Our target is a lysozyme inhibitor LprI family protein from an unclassified Methylobacter, possibly a single domain of it.

Target sequence: MLNHKYILTIFLLLTANFVQAEVSAPSFNCKKATTAVEKTICANDTLARLDRKLGEIWKGFIDASNNDTFISRLRQDQARWIKLRDKCKNDIDCISSAYQQRLAVLGADKKLSVFAGQYEKKDIGIMTVYPTGNKNYLISIQTADPEQGAWTCEITGTATENGNQLLVTVGSDHFTARSIDADTITIDPNTEAFKVAENNCGLNGGFFYTYRKIDWQVSR

Starting nanobody, numbered sequentially along the chain: EVQLQESGGGLVQAGGSLRLSCAASGSISSDDAMGWYRQAPGKQREVVAVIFSNGYAIYVDSVKGRFTISRDNAKNTVYLQMNSLKPEDTAVYYCNVIDKKSGGLGEWGKGTLVTVSS

This is the structural model for those sequences.
Amino acid sequence: MLNHKYILTIFLLLTANFVQAEVSAPSFNCKKATTAVEKTICANDTLARLDRKLGEIWKGFIDASNNDTFISRLRQDQARWIKLRDKCKNDIDCISSAYQQRLAVLGADKKLSVFAGQYEKKDIGIMTVYPTGNKNYLISIQTADPEQGAWTCEITGTATENGNQLLVTVGSDHFTARSIDADTITIDPNTEAFKVAENNCGLNGGFFYTYRKIDWQVSR
Amino acid sequence: EVQLQESGGGLVQAGGSLRLSCAASGSISSDDAMGWYRQAPGKQREVVAVIFSNGYAIYVDSVKGRFTISRDNAKNTVYLQMNSLKPEDTAVYYCNVIDKKSGGLGEWGKGTLVTVSS
């Protein structure tokens, strides 16, 4: 004979709170997911975390400059990568490999590129190096006067890798950026670099600093 | 010529917050950077923060984490959100435009006084 106390106890246990693990949200709205890849990402916590990490790195690059050519080239490159990723359909390992390789190319893996990433000279400025393939890059540099706040530099250019150096082209001028190590790029002053500064900086402005790679996930 | 109008200063207790505004009018380019500066009594004017047209901002160490510079390009207006204010922040605050092409700062406005009491 089932006791009324036991029925109430069983019912209360059935209403116990569930502690459900939250699936990380990707960088896109899963309610609008339409492709097989998007639906697979939305259903897999590991893929959603990889997508969110890539989205944060991508936002860092796309926000680095207001130059229309820079932005257009970045968007075009990302669209090409998305098309390649979408060939994975619902294959979790294919999608994961595509994301991990993309993250490495964009600067998370020093073995693939020493140059790609965002770099900072503390309290002075930022340098952004975006890989366009075949040892080519887009570069953006923004610096400001740390003493008086009286000048800025804004450099946008293309670059070609040669060993531990980037030959950076800015309009009809050029300068060299040199990798010191996997996290550090320096721009030494010389006649060519001064000419770039004369054409792209305020009076007495410069960008000749040692820049250190920053963590994409530190923006708070 | 560029005219600058700072506002939002006042008397506030330590730990408080203020938001400064600066409207720029006249011959201004939306591509120019803008900055906030301050001059404490008996001191030289110093830079506080600079913001580029794309929203990238640079701060001096003494205000980093407490102050936020922002801009509204449609209104040609720059803002300084000041949190966790300290008596050492007491100064006349100025904005300015940093001319990207010709170099240098524009003419100074009258500024806005911020007084932080202990």

All the structures and binding effects we discuss are computed, and none is measured.

## I58W and L105T

We begin with two binder mutations. I58W replaces a CDR2 isoleucine resting against the target's D123, I124 and A144, and L105T replaces a CDR3 leucine touching its A150. The mutant is predicted to fall far short of its parent, the starting design, with no reliable binding position. Tryptophan may crowd its site, but we cannot separate the two mutations.

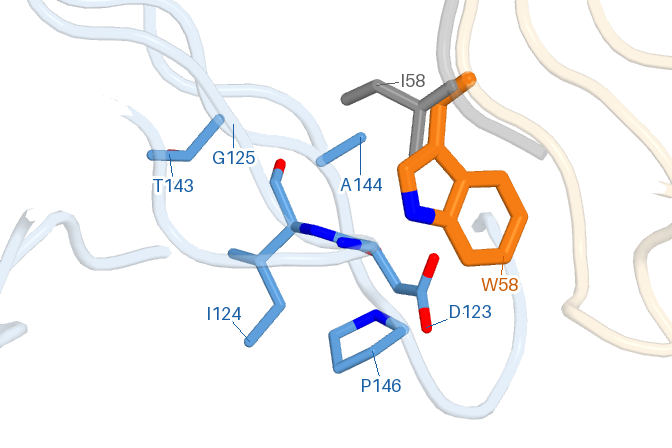
I58W near target D123, I124 and A144, overlaid on the parent's pose, with the old side chain gray, the new one orange and target residues blue. These views use one predicted model apiece and draw its polar contacts as dashes; the text counts only contacts that most of the models share.

## F52T and N54Y

Both mutations lie in CDR2. F52 lies against target Q142, T143, A144, T152 and E154, while N54 hydrogen-bonds to Q142 and the backbone of D63 and A64. The prediction is a large impairment, and the complex is too uncertain to interpret. Either mutation could be responsible.

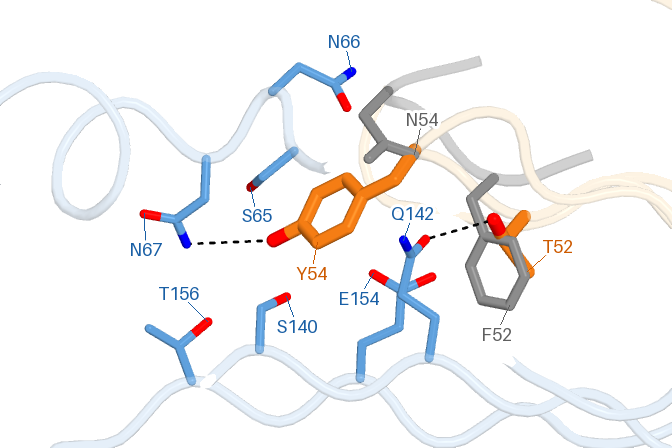
F52T and N54Y near target N66, Q142 and E154.

## N54A

Next, the asparagine making those hydrogen bonds becomes alanine. For predicted binding, this is detrimental. A54 touches only target N67, and is probably too small to make up for the lost bonds.

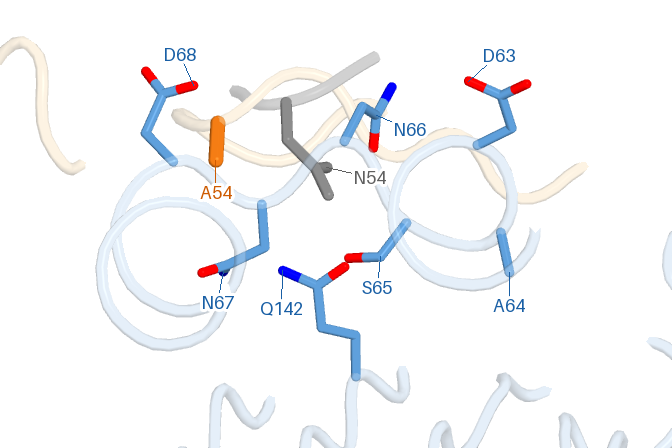
N54A beside target D63, A64, N67 and Q142.

## N54Y

The same asparagine now becomes tyrosine, with F52 left in place. The computed verdict is unfavorable. Y54 contacts target D63 and A64 and still hydrogen-bonds to Q142, but binder V50 loses A144 and F52 loses E154. The large ring may shift its neighbors.

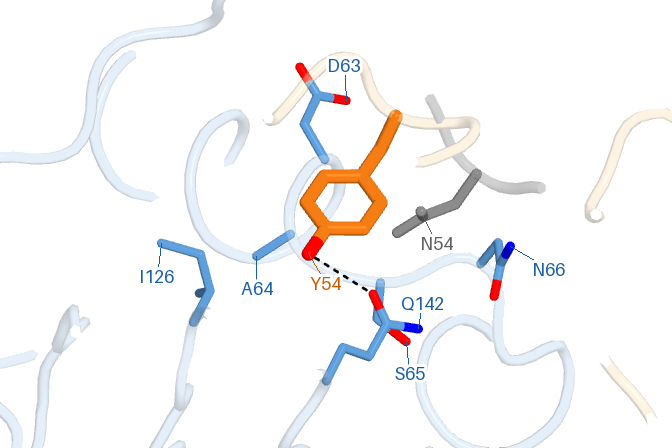
N54Y beside target D63, A64 and Q142.

## I58A

Back at the binder isoleucine that meets target D123, I124 and A144, we try alanine. According to the model, binding drops sharply, and no dependable complex emerges. This suggests that position 58 needs more nonpolar bulk than a methyl group offers.

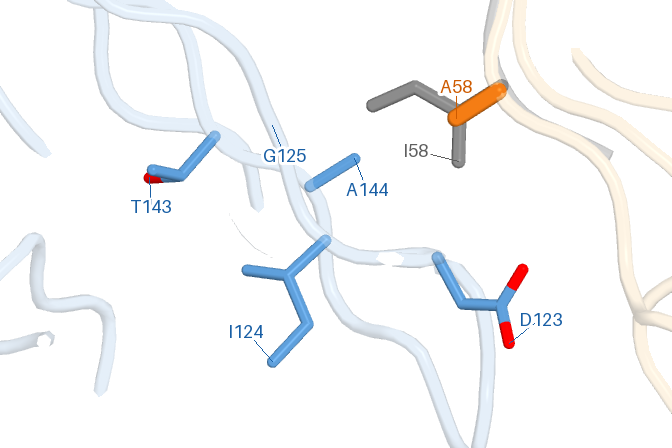
I58A near target D123, I124 and A144.

## G103P

In CDR3, G103 only grazes target G202 and L203. The proline mutant is predicted to perform much like the parent. P103 finds no lasting contact, so this position probably contributes little. We stay with the starting design.

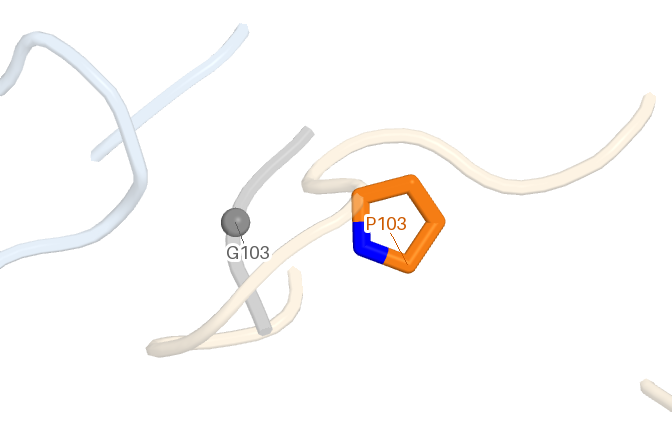
G103P, with the old binder overlaid on the new pose and no target residue close enough to draw.

## Y56L and S102G

In CDR2, Y56 leans on target G125 and I126, while S102 in CDR3 has no consistent partner. Together the mutations give a predicted improvement, and this mutant becomes the parent. L56 touches I126 and Q142, and G102 brushes G202 and L203. Leucine may fit better, or glycine may relax the loop; neither is tested alone.

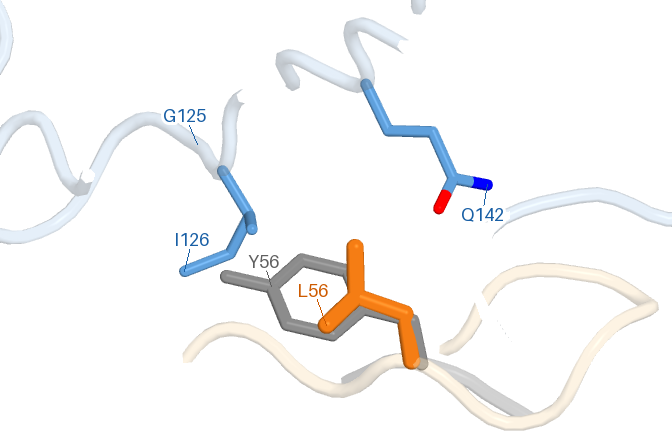
Y56L beside target G125, I126 and Q142.

## N54L

In this parent, N54 touches target N66 and still hydrogen-bonds to D63, A64 and Q142. For predicted binding, leucine is beneficial, and we carry it forward. L54 settles against N66 and N67, with its backbone hydrogen-bonding to N66. Binder F52 also gains N66, although K64 loses its salt bridge to target D123. A snug fit against this polar loop apparently outweighs the old hydrogen bonds.

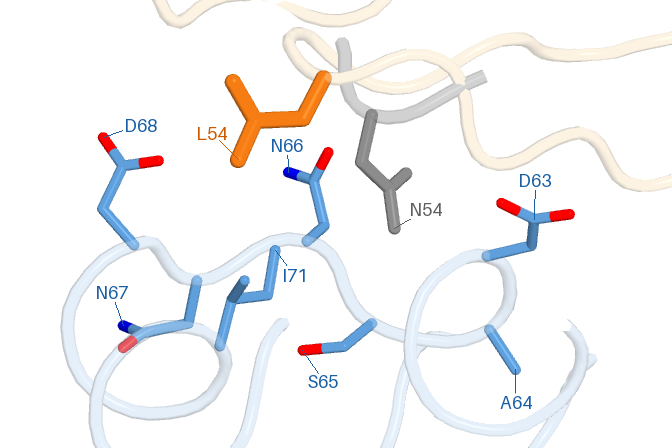
N54L beside target A64, N66 and N67.

## I98W

I98, in CDR3, sits against target A150, W151 and T152. The computed verdict on tryptophan is strongly detrimental, with no trustworthy placement of the binder. The bulky indole probably cannot fit where isoleucine does.

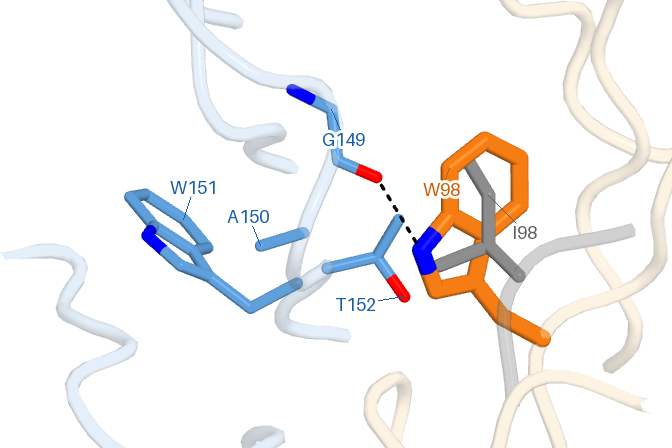
I98W near target A150, W151 and T152.

## G55D and L56V

Here we change two CDR2 neighbors. G55 skims target N66, and L56 contacts A64, S65 and Q142. According to the model, the pair weakens binding. D55 still only skims N66, and V56 adds it to leucine's contacts. However, binder F52 loses N66, and L54 loses N67 and its backbone hydrogen bond. Either substitution might distort the turn.

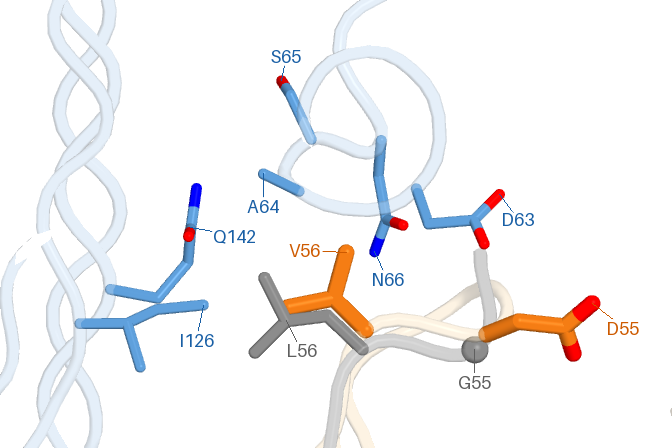
G55D and L56V near target A64, S65, N66 and Q142.

## A33V

A33, in CDR1, makes only faint contact with target T152. The valine mutant is predicted to do far worse than the parent, and yields no credible complex. There may be no room for branching here, though so light a contact hardly explains the result.

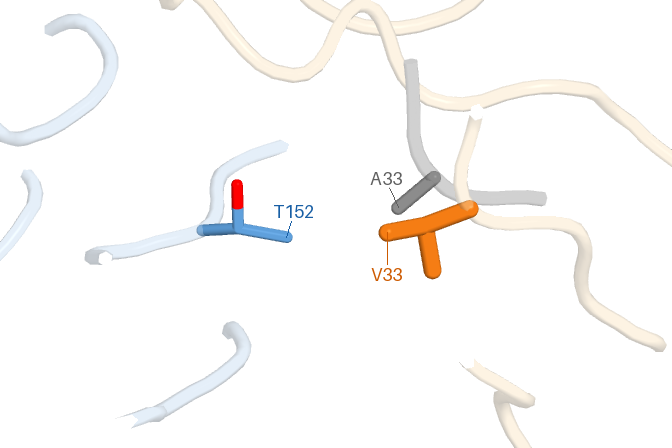
A33V near target T152.

## I58L

Binder I58 now touches target I124, G125 and T143. Swapping in leucine gives a predicted improvement, and a new parent. L58 meets I124, G125, I126 and Q142, while framework V47 and CDR2 V50 both gain I124. The side chain's size is unchanged, so moving its branch outward probably lets these nonpolar groups nest more closely.

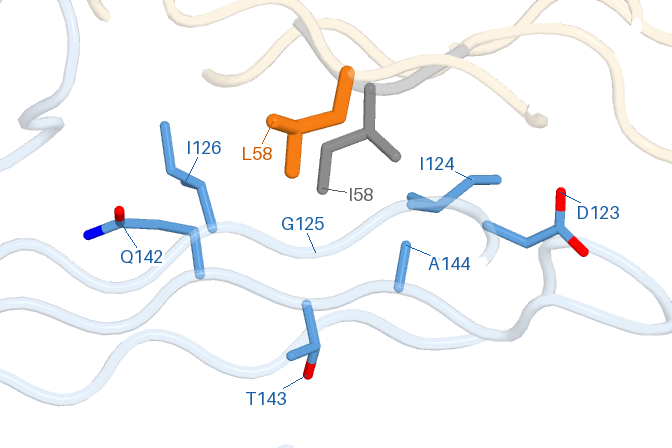
I58L beside target I124, G125, I126 and Q142.

## F52T

Now we mutate F52 alone, where it spans target N66, Q142, T152 and E154. For predicted binding, threonine is highly detrimental. T52 hydrogen-bonds to Q142 and keeps T152 and E154, but binder V47 and V50 lose I124. The new polar bond seems a poor substitute for a broad aromatic face.

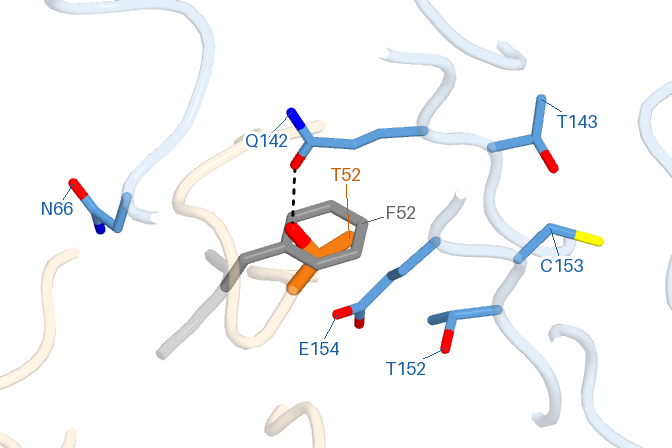
F52T beside target N66, Q142, T152 and E154.

## L56W

Binder L56 currently lies against target A64, N66 and Q142. With tryptophan there, the computed verdict is a large loss. W56 reaches G125 and I126 but gives up N66, and again V47 and V50 lose I124. The larger ring may push the binder out of its close fit.

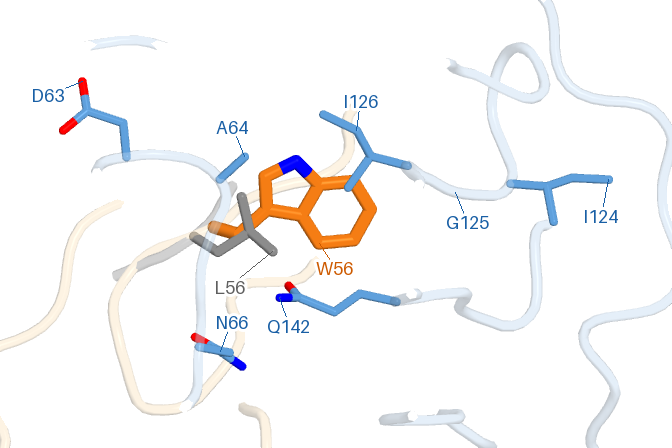
L56W among target A64, N66, G125, I126 and Q142.

## L54S

Binder L54 touches target N66 and N67, and its backbone hydrogen-bonds to N66. According to the model, serine greatly reduces binding. S54 contacts S65 and N66 and hydrogen-bonds to Q142, but that backbone bond and the N67 contact disappear, as do the V47 and V50 contacts with I124. Like alanine, serine is probably too small.

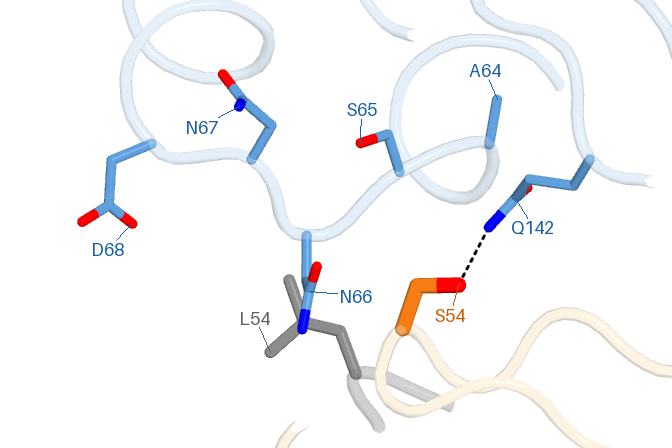
L54S beside target S65, N66, N67 and Q142.

## What the target wants

The best design carries N54L, Y56L, I58L and S102G, and is predicted to bind far better than the start, with a confidently modelled interface.

Final sequence: EVQLQESGGGLVQAGGSLRLSCAASGSISSDDAMGWYRQAPGKQREVVAVIFSLGLALYVDSVKGRFTISRDNAKNTVYLQMNSLKPEDTAVYYCNVIDKKGGGLGEWGKGTLVTVSS

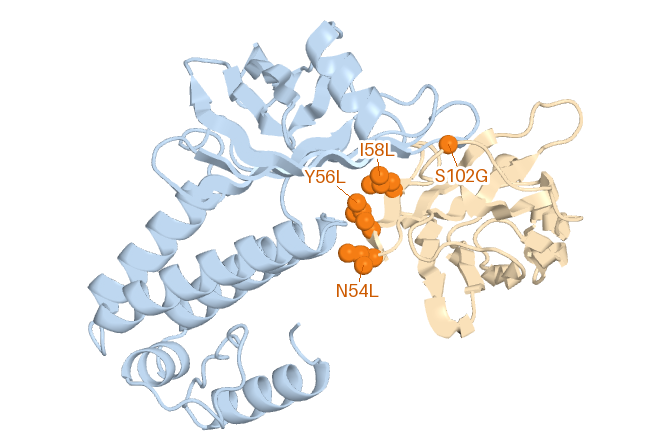
The final complex, with the target pale blue, the binder pale orange and the side chains that differ from the start as orange spheres.

The predictions favor a CDR2 with aromatic F52 across target Q142, T152 and E154, followed by alternating leucines. L54 meets N66 and N67, L56 meets A64, N66 and Q142, and L58 covers I124 through I126, with binder V47 and V50 also closing on I124.

The design also keeps I98 against target A150 through T152, and a small A33. Salt bridges from binder K100 to E154 and K64 to E120, and hydrogen bonds from Y37, Y59 and G104 to the target's backbone, complete the picture, though we never mutate those residues.

The predictions disfavor tryptophan at 56 or 98, tyrosine at 54, valine at 33, and shrinking 52, 54 or 58. Above all, they favor medium-sized nonpolar side chains at 54, 56 and 58, even where a polar one could offer a hydrogen bond.